Q: What is the target?

A: It is a four-helix bundle protein from Acidobacteriota.

Q: Here is the target sequence: MIAKSLEDLQVFQQALEAADAVSAILDHSGFRQEPELRNQIAECRSRIPALISEGFGQKTDRHCAHYQYLARGSANEIRAHFAVACGKRCISVAERDDLSKRYVSIGKRLTRWIQHLERENRSRRG

And here is the starting minibinder, 64 residues long: MSEEEKRIEKLEKELKELGKEFDEDFEELYKLAKGNSEESGKELDRFSKRYSKKLRPVYKMMRE

Modelled complex:
Amino acid sequence: MIAKSLEDLQVFQQALEAADAVSAILDHSGFRQEPELRNQIAECRSRIPALISEGFGQKTDRHCAHYQYLARGSANEIRAHFAVACGKRCISVAERDDLSKRYVSIGKRLTRWIQHLERENRSRRG
Amino acid sequence: MSEEEKRIEKLEKELKELGKEFDEDFEELYKLAKGNSEESGKELDRFSKRYSKKLRPVYKMMRE
């Protein structure tokens, strides 16, 4: 079924586009007072597409699912960081909401992918 | 089942539980923080650091 491959490409492309959007806000002067927070956001930005890609390359559906769980966890993590950054005035409310929405969408696609992988793994039992 | 497979199952369970905790706790904090206070910002900061601290060891173990 081709639809699964297209979804995989879509979530990876979404993660790359979201990473570009994050990069655009990391040079805001408000982060000068919050270098640790800036670094945490930058790390999550890079980690999410890396985990998606690495999971896609795994030999088994089970191992792929492990990476997608981690990618979803990192998408959650970066959303928490956006909320903190907004409260510290590093980014605007509009930027927070836009970035958070991007990673919510990524997380939902990862959840669907994980559910699929877990069904396929159970079907292959043995 | 190998010891590696048992460890991986435990990590899967931990990741699922962390996701549930995030969904339950963060969304409430996020709604409060959209209104803005320094106090909700501090609580979000504590949550974010705690979540990162729990997730990072799992990430390192799975990438070895």

Where does it sit?

A: Its two helices lie across a helical face that includes target His66, Tyr69, Leu70, Gly73, Ala80 and Ala83, with charged Arg47, Glu77 and Arg79 alongside. Every structure here is predicted, and every verdict on binding is computed from those structures rather than measured.

Q: Binder Leu44 rests against target Ala83. Should Leu44Ile count as a gain of binding?

A: No, it is predicted to lose binding, so the start remains the running best. The binder has no reliable placement. Isoleucine branches close to the backbone, which may suit this helix poorly.

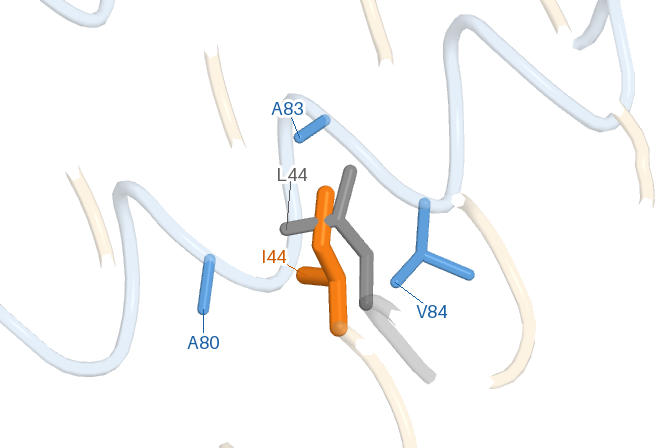
Leu44Ile is shown near target Ala80, Ala83 and Val84, with the old side chain gray, the new one orange and target residues blue. Each close-up shows one of several predicted models, with close polar atoms joined by dashes; a bond that most other predictions lack is treated as absent in the text.

Q: Binder Ala33 grazes target Arg96, while Tyr51 lies against target Gly73, Asn76 and Glu77, hydrogen-bonding to the glycine's backbone. Does Ala33Gln with Tyr51Phe make a better binder?

A: Yes, it is the better binder in the predictions, and both swaps carry forward. Gln33 hydrogen-bonds to target Arg96 and the Ala83 backbone, and touches Cys86. Phe51 keeps target Asn76 and Glu77. Glutamine's reach may outweigh the lost tyrosine bond.

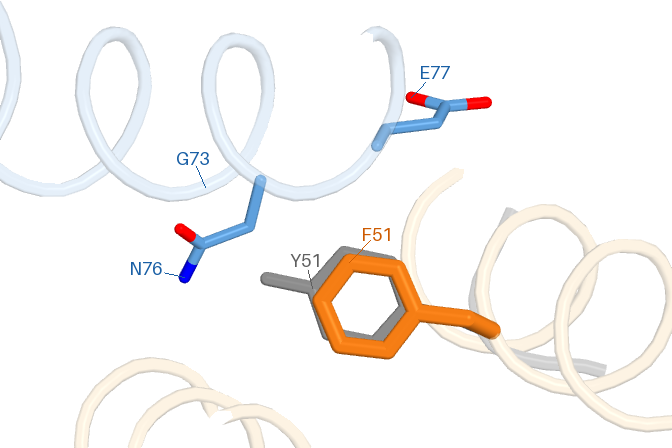
Tyr51Phe is shown with target Gly73, Asn76 and Glu77.

Q: Binder Glu5 only brushes target Arg62. What is the outcome of Glu5His?

A: A large predicted reduction. His5 finds no steady partner, and binder Ile8 and Leu11 lose target His63 and His66, respectively. The negative charge may help hold this end of the first helix in place.

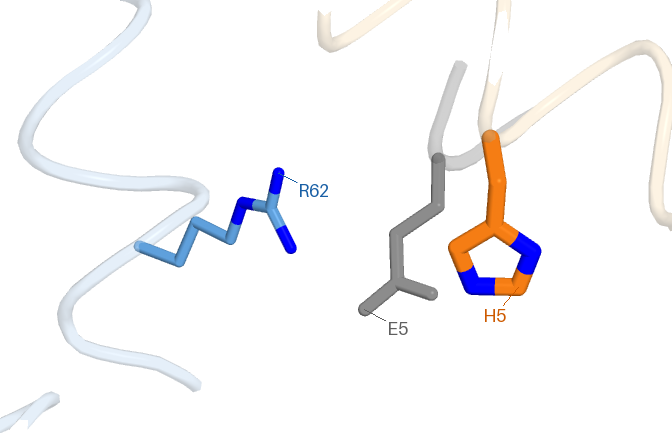
Glu5His is shown with target Arg62.

Q: Binder Ile8 sits against target His63 and His66. What happens to affinity with Ile8Val?

A: Predicted affinity holds steady, and Ile8 stays. Val8 meets target Arg62 and His66, while elsewhere a hydrogen bond appears and a salt bridge goes, perhaps an even trade.

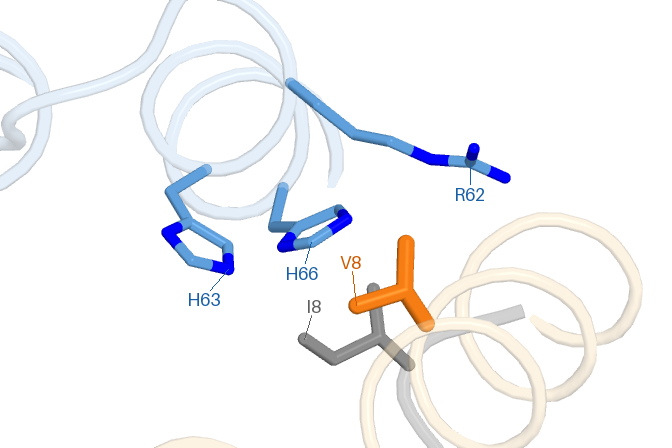
Ile8Val is shown with target Arg62, His63 and His66.

Q: Binder Gln33 bonds to target Arg96 and the Ala83 backbone. Does Gln33Ala gain binding?

A: No, modelled binding drops sharply. Ala33 makes no lasting contact. This swap isolates position 33, suggesting that glutamine drives the earlier gain by spanning a gap alanine cannot.

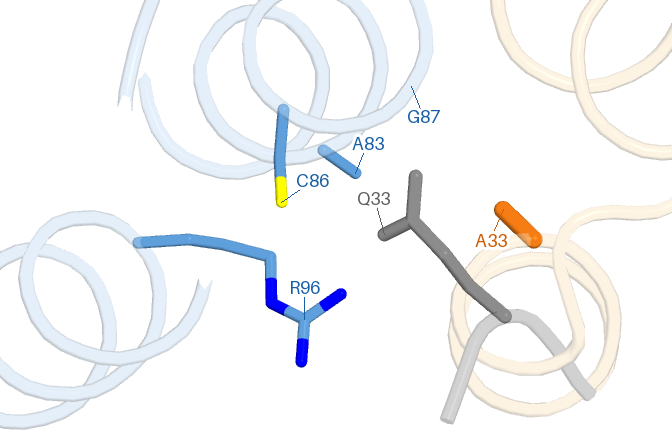
Gln33Ala is shown with target Ala83, Cys86, Gly87 and Arg96.

Q: Binder Glu12 touches target Tyr69. Binder Tyr59 leans on target Arg47 and Leu70 and hydrogen-bonds to Ser74 and Glu77. Does Glu12Asp with Tyr59Gln beat the running best?

A: No, it is predicted to be a far poorer binder, with no dependable pose. Both side chains shrink and may lose their reach, but neither can be singled out.

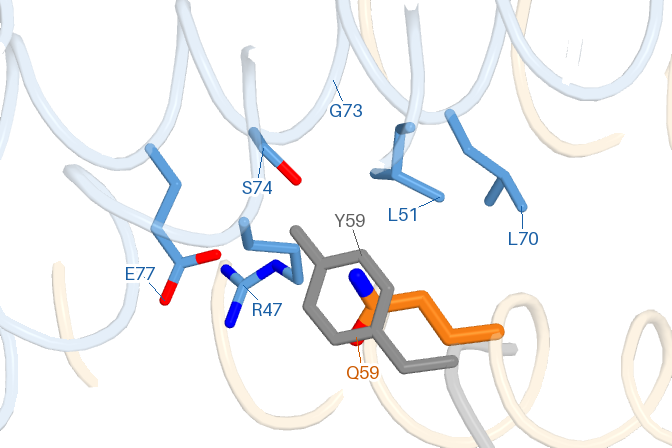
Tyr59Gln is shown with target Arg47, Leu70, Ser74 and Glu77.

Q: Binder Leu15 nestles against target Tyr69 and Leu70, and Gln33 holds target Ala83 and Arg96. What comes of Leu15Thr with Gln33His?

A: A large reduction in computed binding. The design settles into no clear position, so lost hydrophobic packing and lost hydrogen bonds are only plausible causes.

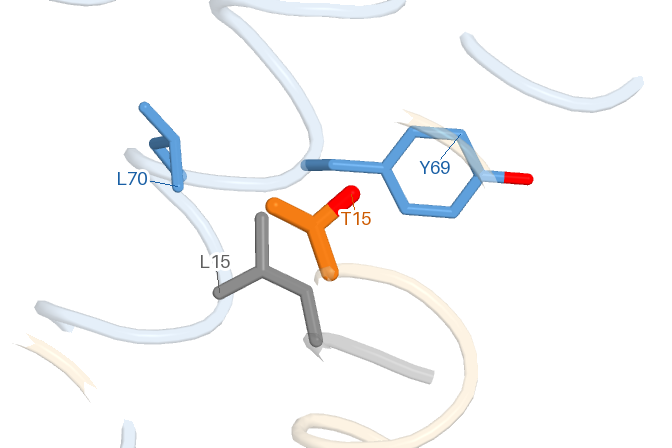
Leu15Thr is shown with target Tyr69 and Leu70.

Q: Binder Glu12 still touches target Tyr69, and Tyr59 meets target Arg47, Leu70, Ser74 and Glu77. What happens to affinity with Glu12Asn and Tyr59Glu?

A: Predicted affinity rises, making this the running best. Asn12 hydrogen-bonds to target His66 and the Arg62 backbone. Glu59 forms a salt bridge with target Arg47 while still touching Leu70. Either polar match could explain the gain.

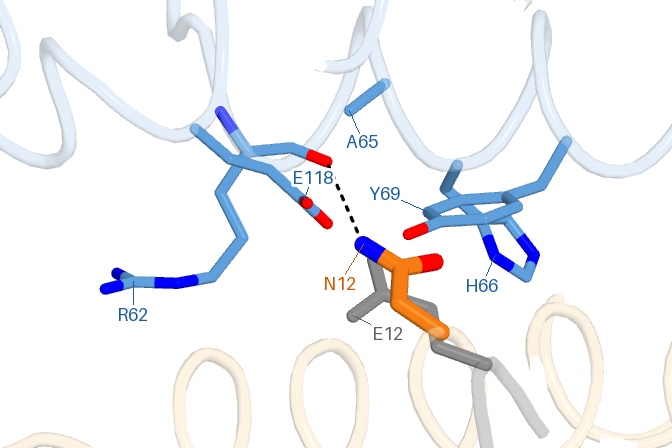
Glu12Asn is shown with target Arg62, His66 and Tyr69.

Q: Binder Glu9 skims target Arg62, Phe26 covers target Arg79, Ala80 and Ala83, Leu55 meets target Gly73, and Glu59 pairs with target Arg47. Do Glu9Leu, Phe26Glu, Leu55Met and Glu59Arg together gain binding?

A: No, they are predicted to lose a great deal. Leu9 and Met55 keep similar contacts. Glu26 pairs with target Arg79 but gives up the ring's packing, and Arg59 reaches target Glu77 but sits beside positive Arg47. Lost packing and repulsion probably outweigh the new salt bridges.

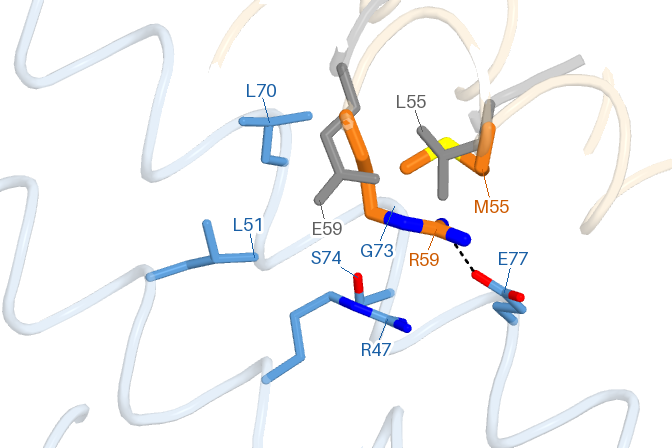
Glu59Arg and Leu55Met are shown with target Arg47, Leu70, Gly73 and Glu77.

Q: Binder Asn12 bonds to target Arg62 and His66, and Leu55 lies over target Gly73. Is the design with Asn12Tyr and Leu55Asn a better binder?

A: No, it is expected to be much poorer, and its placement is uncertain. Tyrosine may crowd a snug polar site, while asparagine may remove a useful hydrophobic contact.

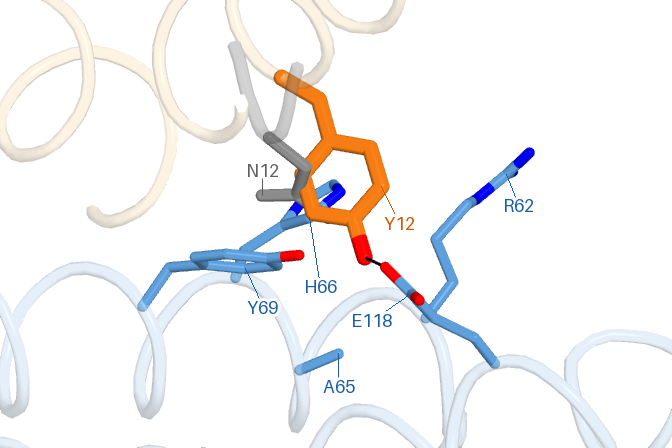
Asn12Tyr is shown with target Arg62, His66 and Tyr69.

Q: Binder Arg7 has no steady contact, Tyr30 hydrogen-bonds to target Arg96 and Asp97, Asp45 grazes target Val84, and Ser48 bonds to target His81. What is the outcome of Arg7Lys, Tyr30Val, Asp45Glu and Ser48Ala?

A: A predicted improvement, and all four carry forward. Lys7 and Val30 have no steady target partner, and Ala48 only skims the surface. Glu45 lies against target Val84 and forms a salt bridge with Lys88. Its extra length may offset the lost hydrogen bonds, though no design isolates it.

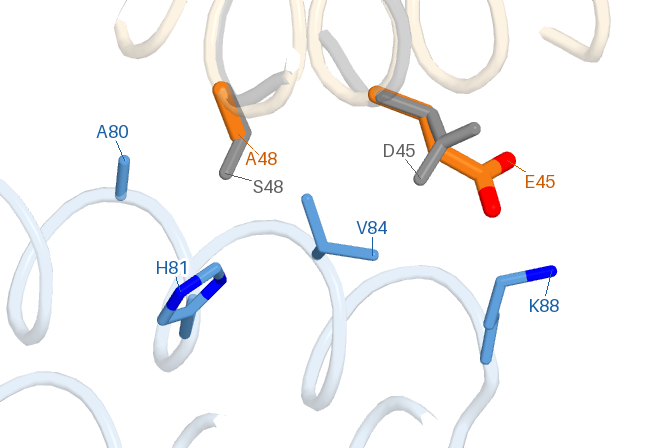
Ser48Ala and Asp45Glu are shown with target Ala80, His81, Val84 and Lys88.

Q: Binder Glu5 and Gly19 brush target Arg62 and Asn76, respectively. Phe51 covers target Gly73, Asn76 and Glu77, and binder Met62 touches target His66. How does affinity respond to Glu5His, Gly19His, Phe51Ile and Met62Val?

A: Modelled affinity falls. His19 gains target Arg72 and Asn76, and Val62 adds target Tyr67 and Leu70, but Ile51 keeps only target Glu77 and His5 has no partner. Glu5His, already harmful alone, may contribute.

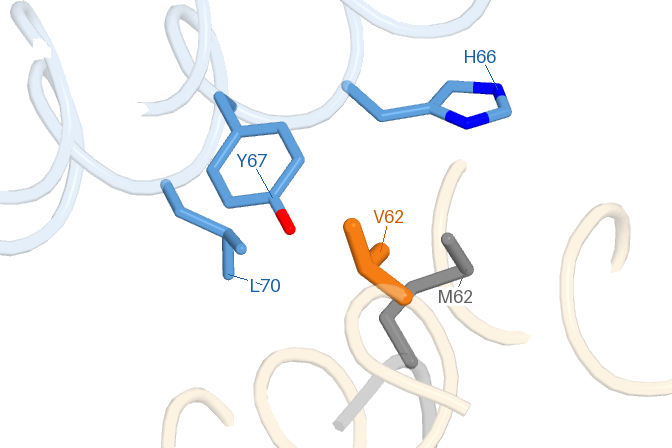
Met62Val is shown with target His66, Tyr67 and Leu70.

Q: Binder Arg46, in the second helix, has no steady target contact. Is Arg46Glu a gain-of-binding swap?

A: No, it is predicted to be neutral and is not kept. Glu46 also stays clear of the target, which probably explains why reversing the charge matters little.

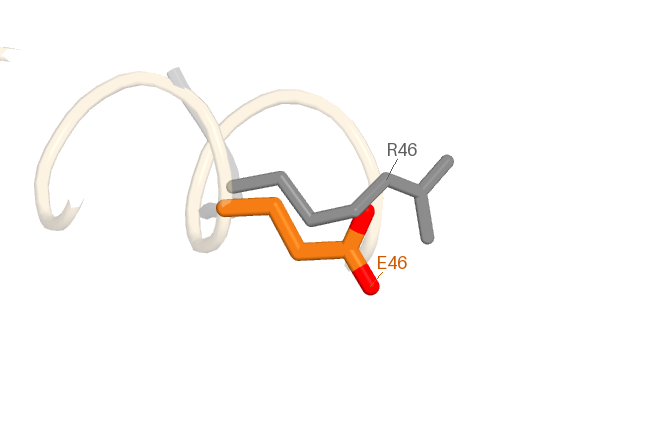
Arg46Glu is shown with no target residue close enough to draw.

Q: Binder Leu11 touches target His66, and Leu55 touches target Gly73. Does Leu11Phe with Leu55Ile improve on the running best?

A: No, it is a far poorer binder in the predictions. Both residues keep their partners, though binder Asn12 loses its bond to the target Arg62 backbone. The contacts hardly explain so large a drop.

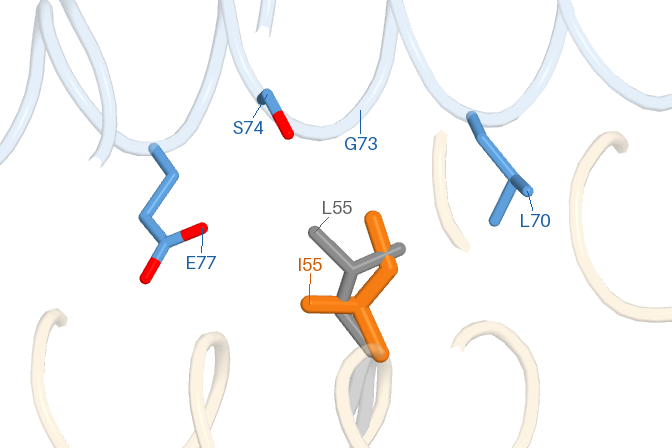
Leu55Ile is shown with target Leu70, Gly73, Ser74 and Glu77.

Q: Binder Gln33 bonds to the target Ala83 backbone, and Glu59 pairs with target Arg47. What results from Gln33Leu with Glu59Tyr?

A: A reduction in predicted binding. Leu33 loses steady contact, while Tyr59 rests on target Arg47, Leu51 and Leu70. That packing apparently cannot replace both a hydrogen bond and a salt bridge.

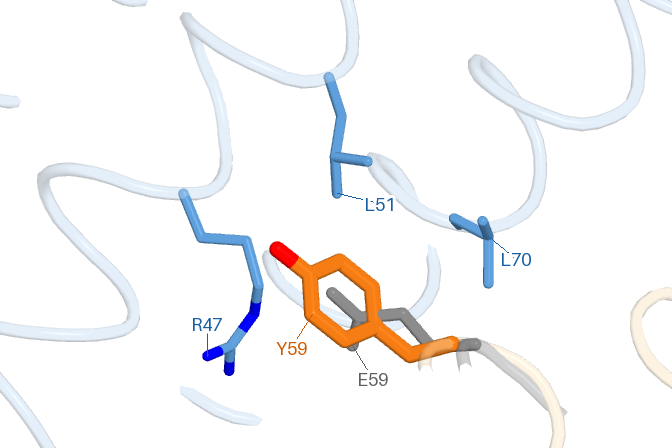
Glu59Tyr is shown with target Arg47, Leu51 and Leu70.

Q: Binder Leu44 contacts target Ala83 and Val84, and Ser52 hydrogen-bonds to target Glu77. What happens to affinity with Leu44Val and Ser52His?

A: Computed affinity falls. Both keep their partners, so the contacts give no clear cause. Valine, like isoleucine earlier, branches near the backbone and may fit this helix poorly, although histidine's bulk could also matter.

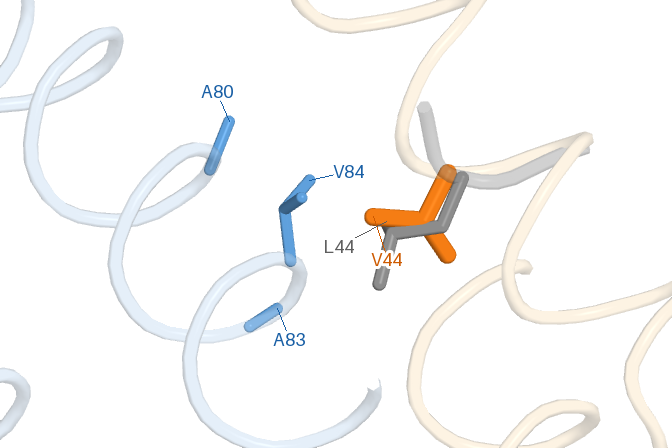
Leu44Val is shown with target Ala80, Ala83 and Val84.

Q: Binder Met62 rests on target His66. Should Met62Ser count as a gain of binding?

A: Yes, it is predicted to gain binding and becomes the running best. Ser62 still touches target His66 and now hydrogen-bonds to it, the likely benefit of a small hydroxyl side chain here.

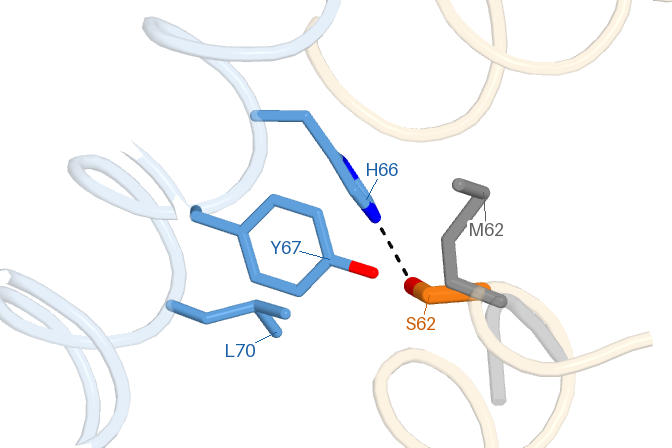
Met62Ser is shown with target His66, Tyr67 and Leu70.

Q: Binder Asn12 bonds to target His66, Arg56 pairs with target Glu77 near Arg47, Val58 grazes target Leu70, and Arg63 pairs with target Glu54. Do Asn12Leu, Arg56Asn, Val58Leu and Arg63Lys make a better binder?

A: No, the design is predicted to be far poorer. Leu12 touches target His66 and Tyr69 without hydrogen bonding, Leu58 still only grazes, and Asn56 and Lys63 lack steady partners. Losing a hydrogen bond and both salt bridges is the likely cost.

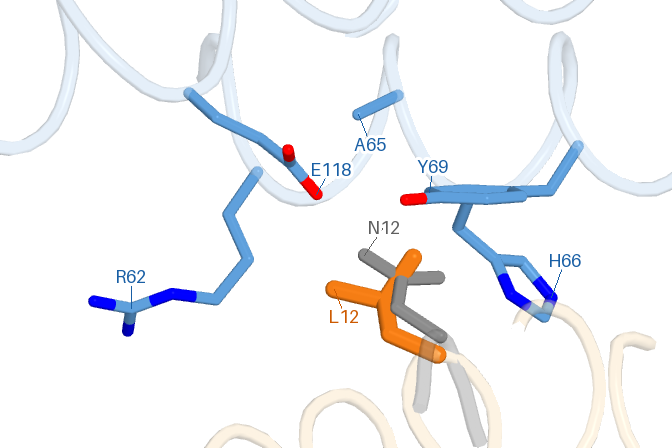
Asn12Leu is shown with target Arg62, His66 and Tyr69.

Q: Binder Lys34 makes no lasting target contact. What is the outcome of Lys34Asp?

A: No meaningful shift is predicted, so Lys34 stays. Asp34 forms a salt bridge with target Arg96, and binder Gln33 regains its bond to that arginine. Competing water may make such links worth little here.

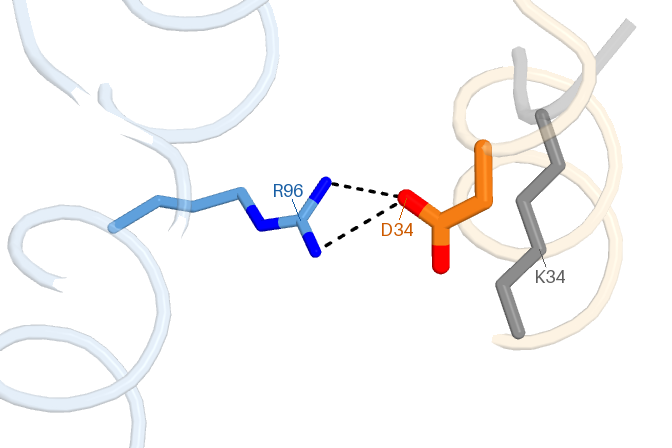
Lys34Asp is shown with target Arg96.

Q: Which design is best overall?

A: The one completed by Met62Ser, which also carries Arg7Lys, Glu12Asn, Tyr30Val, Ala33Gln, Asp45Glu, Ser48Ala, Tyr51Phe and Tyr59Glu. It is predicted to bind far better than the start, with a confidently modelled interface.

Its sequence is: MSEEEKKIEKLNKELKELGKEFDEDFEELVKLQKGNSEESGKELERFAKRFSKKLRPVEKMSRE

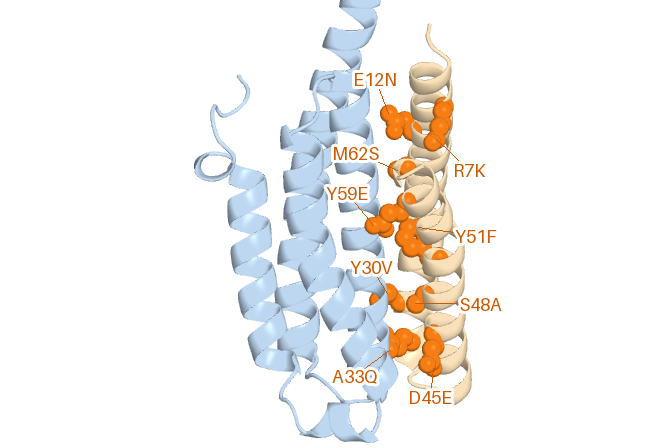
The final complex shows the target in pale blue and the binder in pale orange, with side chains that differ from the start as orange spheres.

Q: What does this target want from a binder?

A: The predictions favor a hydrophobic strip, made of binder Ile8, Leu11, Leu15, Phe22, Phe26, Leu44, Phe51 and Leu55, edged with well-placed polar groups. Single swaps support Gln33 reaching the target Ala83 backbone, Ser62 bonding to target His66, and keeping Leu44 and Glu5, which ends up paired with target Arg125. Combined swaps suggest Asn12 for target His66, Glu45 for target Lys88, Glu59 for target Arg47, and arginines at binder positions 56 and 63 for target Glu77 and Glu54.

The predictions disfavor branching near the backbone at binder position 44 and losing glutamine at 33. Less certainly, since those swaps come in groups, they disfavor polar residues within the strip, tyrosine or leucine at 12, and positive charge at 59. Extra contacts alone do not ensure better predicted binding.